User: What surface does this nanobody cover on its target, a bacterial DUF1499 domain-containing protein?

Target: MYIGNSKVPDHLGVVDGRLAPLPDSPNAVSSQTDNPEKRVEPLPILGDKVNSMEKIKQAILAYGGSTIVNEREEYIHVVFSTPRMKYKDDVEFYIDEANQVIHIRSASRVGHSDLGLNRKRYEELKGLYMQ

Starting nanobody: EVQLVESGGGLVQAGGSLRLSCAASGRTSSIIYMGWFRQAPGKERTFVARIEWSDGSTYYADSVKGRFTISRDNAKNTVYLQMNSLKPEDTAIYYCAAFTDSSSGGISRYWGQGTQVTVSS

Computed backbone of the complex, before any changes:
């Protein structure tokens, strides 16, 4: 087994049209969770899949503080680091062409109070994406 | 805040045509796009066609390209789906959907009640 799996959780990605379930972290958000306290709305697809992925990447770059970990035609995984460098947040976007939405999952790798950072960052990314 | 009313479904023989309509009411100024989805028996609801509200651009699922045409009547806040060369595999409940930008910061999707389309061989 390759041991250099860079701390990226093994369960991330898309299975049967769904992003991974959320962890117990109090501030995680997803557009596919059954937990209403952690639920956010998905993004609309703008143009086609290619255009939407480009707009997602431009929003990520404009927000800053991140590294793209994995990118496919309909999926992107990015890691955001807090200014104090202690915490990493995994943010995933999945372009669901069958349902014509873009799903999101944003979760911290460790449990900590982040004053709603996962939700707040998503709202800012959404604003940048919709420009 | 957006209500959607579909009409135009029915029974038609293979090779025939139907035209579906969906009238939107309520806060229609928040609509980003509208479209059609369908759910065949025992299957998940899947995308058929959509039309962008701002510029009228259209997008189609591969299975319907060249046979179905989505259009919009701006004055009536209504979208249409012209379905030609119908096949038995087009049999499904057809749902109108609207994707809206919300003043509360969310992005919402609204569904109509659905209209049955049955294509007999």
């Amino acid at each position: 087994m390759y041991i250099g799996n860079s701390k990226v959780p093994d369960h991330l990605g898309v299975v049967d049209g769904r992003l991974a379930p959320l962890p117990d972290s109090p501030n995680a958000v997803s557009s596919q969770t059954d937990n209403p306290e952690k639920r956010v709305e998905p993004l609309p697809i703008l143009g086609d899949k290619v255009n939407s992925m480009e707009k997602i990447k431009q929003a990520i770059l404009a927000y800053g503080g991140s590294t793209i970990v994995n990118e496919r035609e309909e999926y992107i995984h990015v890691v955001f680091s807090t200014p104090r460098m202690k915490y990493k947040d995994d943010v995933e976007f999945y372009i669901d062409e069958a349902n014509q939405v873009i799903h999101i999952r944003s979760a911290s790798r460790v449990g900590h109070s982040d004053l709603g950072l996962n939700r707040k960052r998503y709202e800012e990314l959404k604003g940048l994406y919709m420009q | 805040e957006v209500q959607l009313v579909e009409s135009g479904g029915g029974l038609v023989q293979a090779g025939g045509s139907l035209r579906l309509s969906c009238a939107a009411s309520g806060r229609t100024s928040s609509i980003i796009y509208m479209g059609w989805f369908r759910q065949a028996p025992g299957k998940e609801r899947t995308f058929v066609a959509r039309i962008e509200w701002s510029d009228g651009s259209t997008y189609y699922a591969d299975s319907v390209k060249g046979r179905f045409t989505i259009s919009r009547d701006n004055a009536k806040n209504t979208v249409y789906l012209q379905m030609n060369s119908l096949k038995p595999e087009d049999t499904a409940i057809y749902y109108c959907a609207a994707f809206t930008d919300s003043s509360s910061g969310g992005i919402s999707r609204y569904w109509g009640q659905g209209t049955q389309v049955t294509v007999s061989s």

Advisor: Numbering each chain sequentially, it covers the target's loops at Glu41 to Asp48 and Glu97 to Asn99, strand residues Gln100 and Val101, and a helix around Lys126. All structures and binding changes here are computed predictions, not measurements. Each trial changes the nanobody and is compared with the reference, the best design so far.

User: Trial 1 changes CDR3: phenylalanine 99 to tyrosine, glycine 105 to serine and glycine 106 to leucine. What happens?

Advisor: Phe99 rests on the target's Pro44 and Val101, Gly105's backbone hydrogen-bonds to target Lys126, and Gly106 grazes the surface. Predicted binding is weaker. No reliable pose emerges, and the three effects cannot be separated.

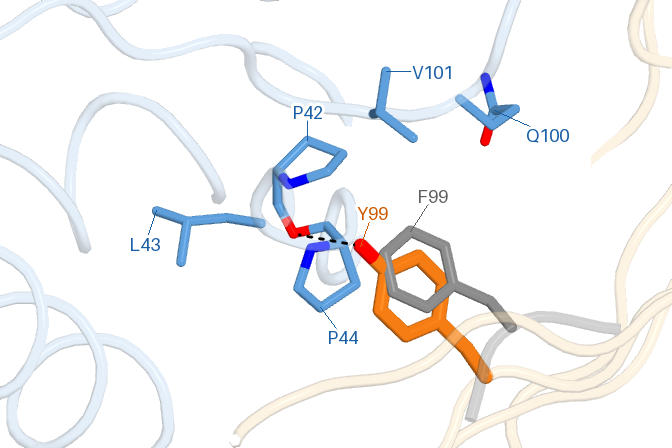
Phenylalanine 99 (old, gray) to tyrosine (new, orange), with target Pro44 and Val101 (blue). Only one of the repeated predictions is pictured each time, with dashes for its possible hydrogen bonds; the discussion ignores those that don't recur across predictions.

User: What about tyrosine 59 to histidine with phenylalanine 99 to leucine?

Advisor: Tyr59, in CDR2, lies against target Gly47 and Asp48, while Phe99 covers target Pro44 and Val101. Computed binding goes down sharply. The pose is uncertain, but both replacements are smaller and may cover less surface.

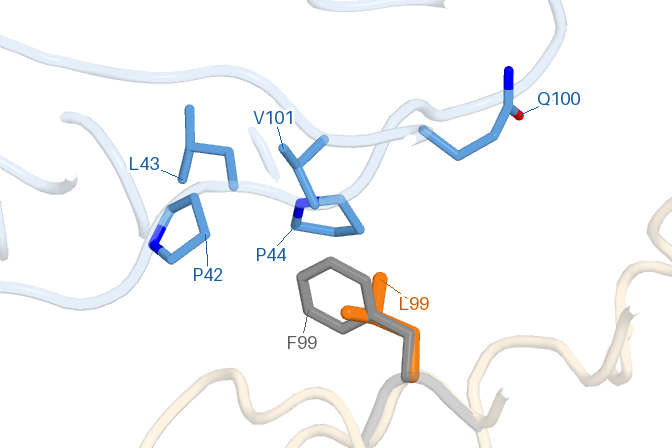
Phenylalanine 99 to leucine, overlaid on the reference pose near target Pro44 and Val101.

User: And glutamate 52 to lysine with isoleucine 107 to valine?

Advisor: Glu52, in CDR2, skims target Ile45 and Gly47; Ile107, in CDR3, presses on target Pro44 and Lys126. The pair scores far below the reference. With no dependable pose, either the reversed charge or the shorter side chain could be responsible.

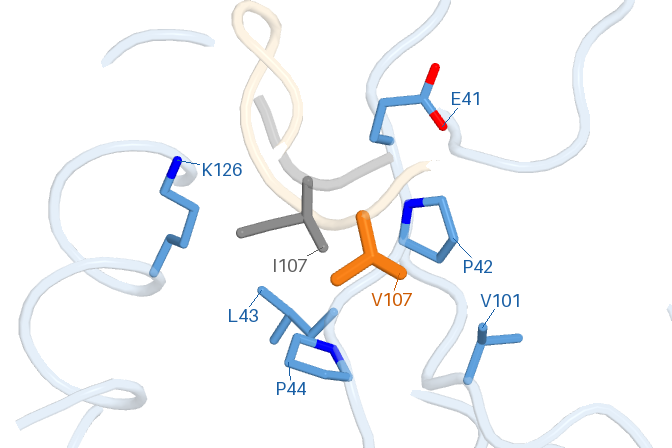
Isoleucine 107 to valine, near target Pro44 and Lys126.

User: How does tyrosine 59 to histidine fare with isoleucine 107 to alanine?

Advisor: Tyr59 meets target Gly47 and Asp48, and Ile107 meets target Pro44 and Lys126. The modelled interaction gets much weaker. Placement is unclear, though alanine probably leaves a hydrophobic gap.

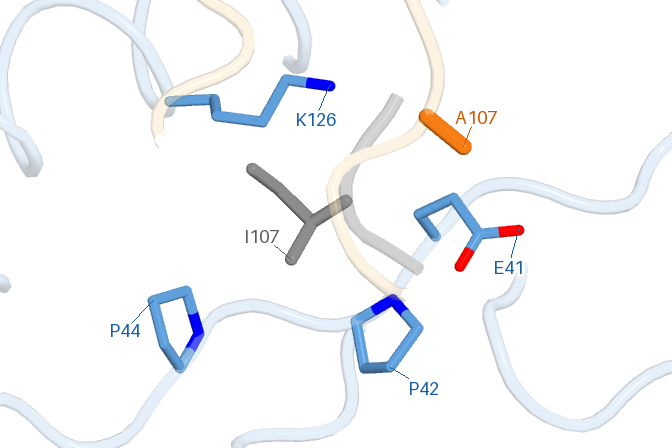
Isoleucine 107 to alanine, near target Pro44 and Lys126.

User: Trial 5 combines tyrosine 59 to histidine, phenylalanine 99 to isoleucine and glycine 105 to leucine. What follows?

Advisor: The original residues contact the target's Gly47 and Asp48, Pro44 and Val101, and Lys126, respectively. Predicted binding is far weaker, with no settled pose. Losing two large rings may contribute.

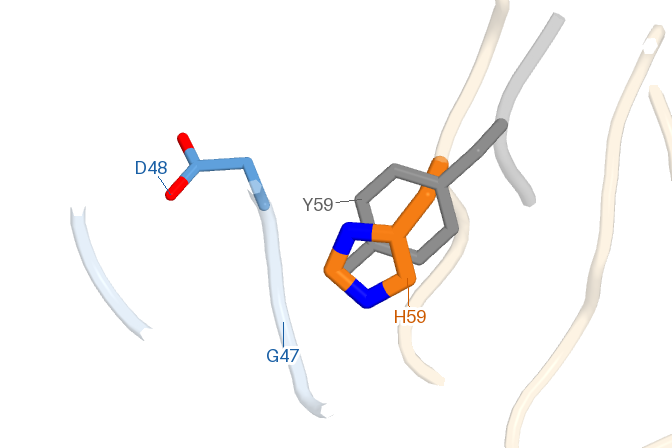
Tyrosine 59 to histidine, beside target Gly47 and Asp48.

User: What does arginine 50 to phenylalanine do alone?

Advisor: Arg50, in CDR2, hydrogen-bonds to the target's Gly47 backbone and Gln100, bridging two segments. Computed binding goes down steeply. The pose is unresolved, but phenylalanine's ring cannot donate those bonds, a likely cause.

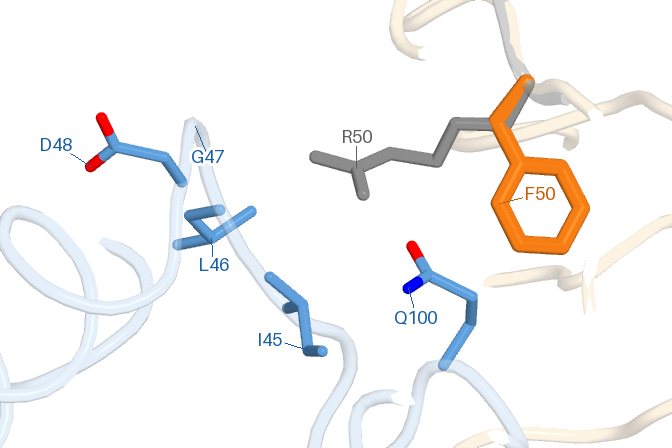
Arginine 50 to phenylalanine, overlaid on the reference pose near target Gly47 and Gln100.

User: And arginine 50 to histidine?

Advisor: The same links to target Gly47 and Gln100 are at stake. This scores far below the reference, without a trustworthy pose. Histidine can hydrogen-bond, but probably lacks the reach to span both partners.

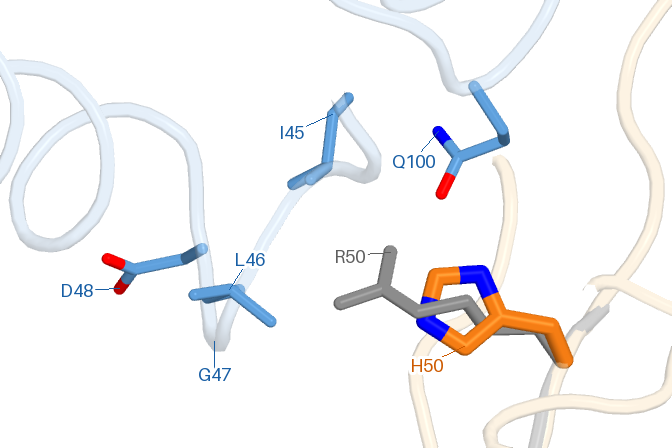
Arginine 50 to histidine, overlaid on the reference pose near target Gly47 and Gln100.

User: What comes of isoleucine 107 to leucine?

Advisor: Ile107 sits against target Pro44 and Lys126. The modelled interaction gets much stronger, and this becomes the reference. Leu107 contacts target Pro42, Pro44 and Val101. Leucine is the same size but branches farther from the backbone, which probably fits this hydrophobic patch better.

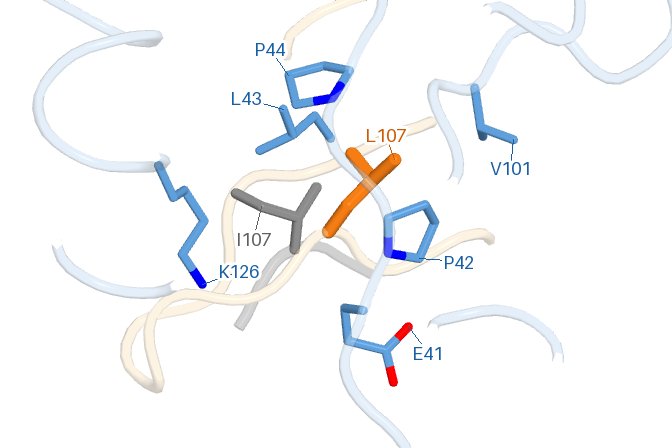
Isoleucine 107 to leucine, among target Pro42, Pro44, Val101 and Lys126.

User: Trial 9 takes tyrosine 33 to leucine and phenylalanine 99 to arginine. How does it compare?

Advisor: Tyr33, in CDR1, now touches target Pro44 and Ile45 and hydrogen-bonds to the backbones of target Ile45 and Gln100. Phe99 leans on target Val101. Predicted binding is much weaker. No clear pose forms; burying a charge at 99 is one plausible cost.

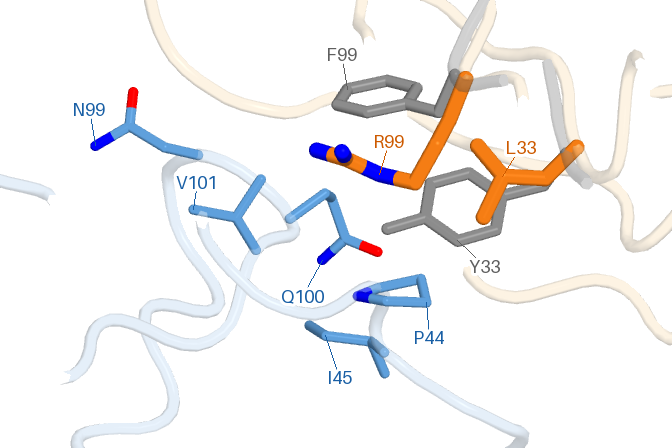
Tyrosine 33 to leucine and phenylalanine 99 to arginine, overlaid on the reference pose near target Pro44, Gln100 and Val101.

User: What about tyrosine 59 to arginine, phenylalanine 99 to aspartate and glycine 106 to lysine?

Advisor: Tyr59 covers target Gly47 and Asp48, Phe99 meets target Val101, and Gly106 brushes target Glu41 and Lys126. Computed binding goes down heavily, and the pose is doubtful. Charged groups may be poor substitutes for the two rings.

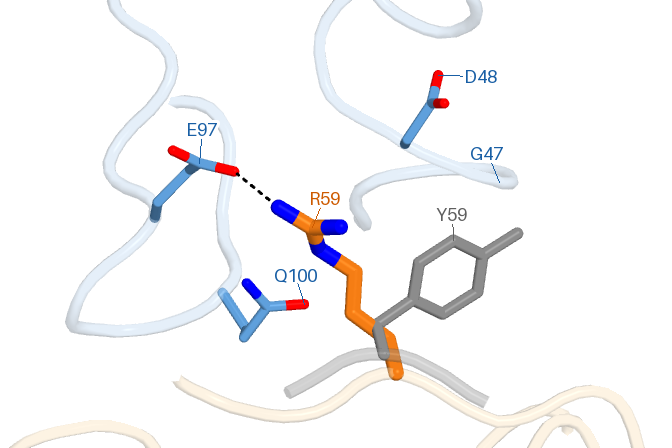
Tyrosine 59 to arginine, near target Gly47, Asp48 and Glu97.

User: And phenylalanine 99 to isoleucine, glycine 105 to asparagine and leucine 107 to phenylalanine?

Advisor: Phe99 touches target Val101, Gly105 bonds to target Lys126, and Leu107 nestles against target Pro42, Pro44 and Val101. The variant scores far below the reference. Ile99 meets target Pro44, Asn105 only grazes target Lys126, and Phe107 lies on target Pro44, Lys126 and Met130.

Nanobody Arg109 gains bonds to the target's Asn99 and Gln100 backbones, but CDR1 loses Ile32's packing and Tyr33's bond to target Gln100. Neither 99 nor 107 now covers target Val101, suggesting a poorer fit.

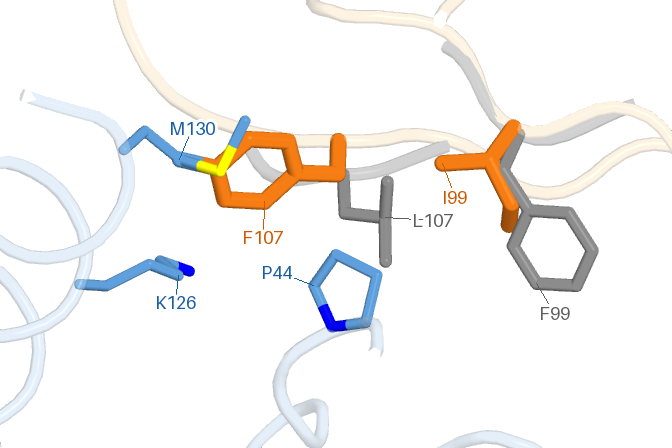
Leucine 107 to phenylalanine and phenylalanine 99 to isoleucine near target Pro44, Lys126 and Met130, with the earlier nanobody overlaid on the new pose.

User: What if arginine 50 and tyrosine 59 both change to leucine?

Advisor: Arg50 bonds to target Gly47 and Gln100, and Tyr59 lies along target Gly47 and Asp48. The modelled interaction gets far weaker. Placement is unreliable, but losing arginine's bonds could suffice, as the single changes suggest.

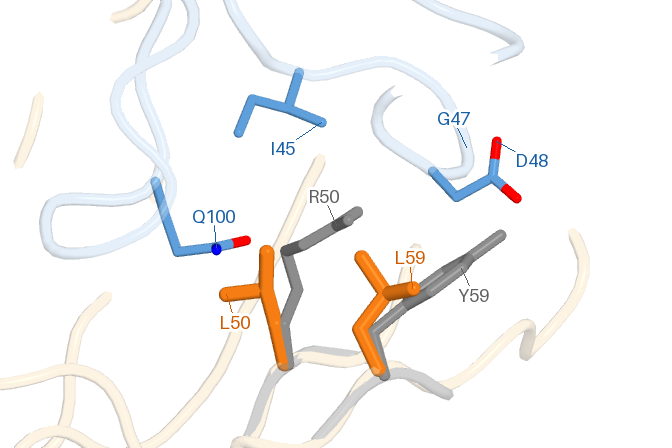
Arginine 50 and tyrosine 59 to leucine, overlaid on the reference pose near target Gly47, Asp48 and Gln100.

User: Trial 13 is glycine 105 to lysine with glycine 106 to arginine. What results?

Advisor: Gly105's backbone bonds to target Lys126, while Gly106 skims target Glu41 and Lys126. Computed binding goes up, and both changes enter the reference. Lys105 keeps the bond and adds packing on target Gly127; Arg106 finds no lasting partner.

The nanobody's Phe99, Asp101 and Leu107 gain contact with target Pro44, Met130 and Leu43, respectively. Replacing two flexible glycines may settle CDR3 more snugly.

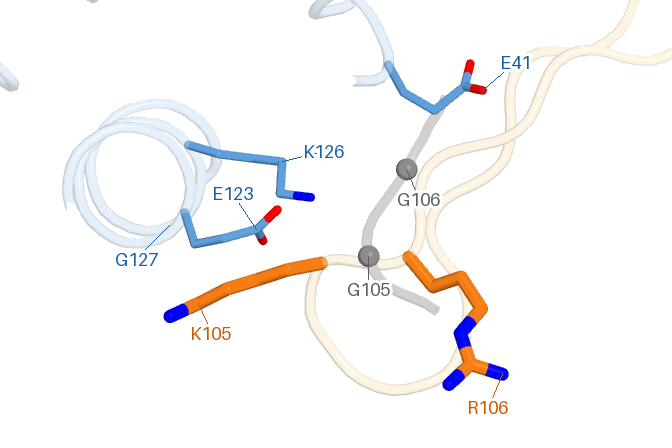
Glycine 105 to lysine and glycine 106 to arginine, near target Glu41, Lys126 and Gly127.

User: How does phenylalanine 99 to tyrosine do by itself?

Advisor: Phe99 now rests on target Leu43 and Pro44. Predicted binding is much weaker. Tyr99 keeps target Pro44 and hydrogen-bonds to the target's Pro42 backbone, but loses Leu43. The new bond may not repay the cost of burying a hydroxyl.

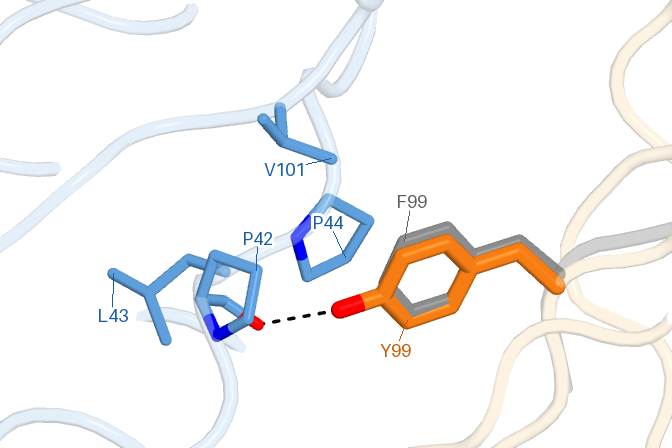
Phenylalanine 99 to tyrosine, beside target Pro42, Leu43 and Pro44.

User: What about tyrosine 33 to leucine, aspartate 101 to arginine and lysine 105 back to glycine?

Advisor: Tyr33 bonds to the target's Gln100 backbone, CDR3's Asp101 touches target Met130, and Lys105 engages target Lys126 and Gly127. This scores above the reference and replaces it. Leu33 only brushes target Pro44, Ile45 and Leu46, Arg101 keeps the Met130 contact, and Gly105 grazes target Lys126.

Nanobody Arg50 gains packing and a backbone bond at target Ile45, and Phe99 regains target Val101. The smaller residue at 33 may make room for this, though no change is isolated.

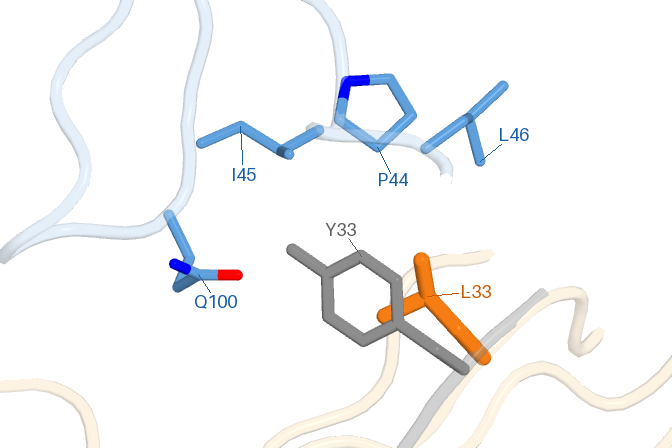
Tyrosine 33 to leucine, near target Pro44, Ile45, Leu46 and Gln100.

User: And isoleucine 32 to threonine, tyrosine 59 to leucine and glycine 105 to arginine?

Advisor: Ile32 lightly touches target Pro44 and Met130, Tyr59 covers target Gly47 and Asp48, and Gly105 skims target Lys126. The modelled interaction gets much weaker, with no convincing pose. Losing Tyr59's ring is a possible cause.

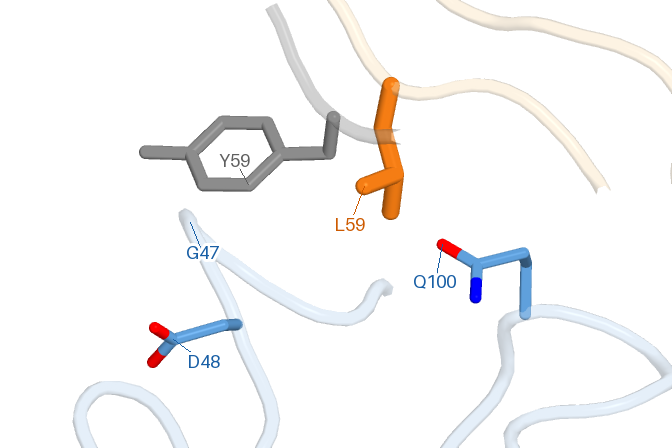
Tyrosine 59 to leucine, near target Gly47, Asp48 and Gln100.

User: Which design is best overall?

Advisor: The one from trial 15, carrying Leu33, Arg101, Arg106 and Leu107. Its predicted binding is far stronger than the starting design's, and its interface is modelled with confidence.

Final nanobody: EVQLVESGGGLVQAGGSLRLSCAASGRTSSIILMGWFRQAPGKERTFVARIEWSDGSTYYADSVKGRFTISRDNAKNTVYLQMNSLKPEDTAIYYCAAFTRSSSGRLSRYWGQGTQVTVSS

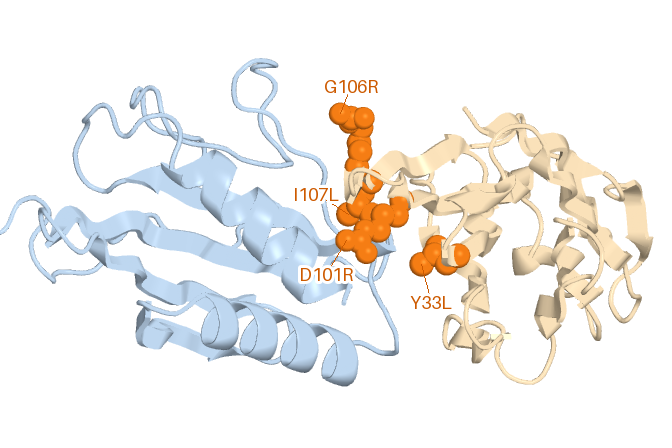
The final complex, target pale blue and nanobody pale orange, with side chains that differ from the start as orange spheres.

User: So what does this target want from a binder?

Advisor: The predictions favor hydrophobic cover for the target's Leu43, Pro44 and Val101, supplied by phenylalanine at nanobody position 99 and leucine at 107. They also favor arginine at 50, whose long side chain bonds to target Gln100 and the Ile45 and Gly47 backbones. Tyr59 over target Gly47 and Asp48 looks worth keeping, although it is never changed alone.

In support, framework Phe37 and Phe47, both untested, cover the target's Ala98 to Gln100. Nanobody Glu52 and Arg109 bond to the target's Gly47 and Asn99 backbones, and Arg101 rests on target Met130. Positions 33, 101, 105 and 106 accept some changes in combination.

The predictions argue against shorter side chains at 50 and an added hydroxyl at 99. Less certainly, they disfavor charged or smaller residues at 99, and smaller or bulkier ones at 107.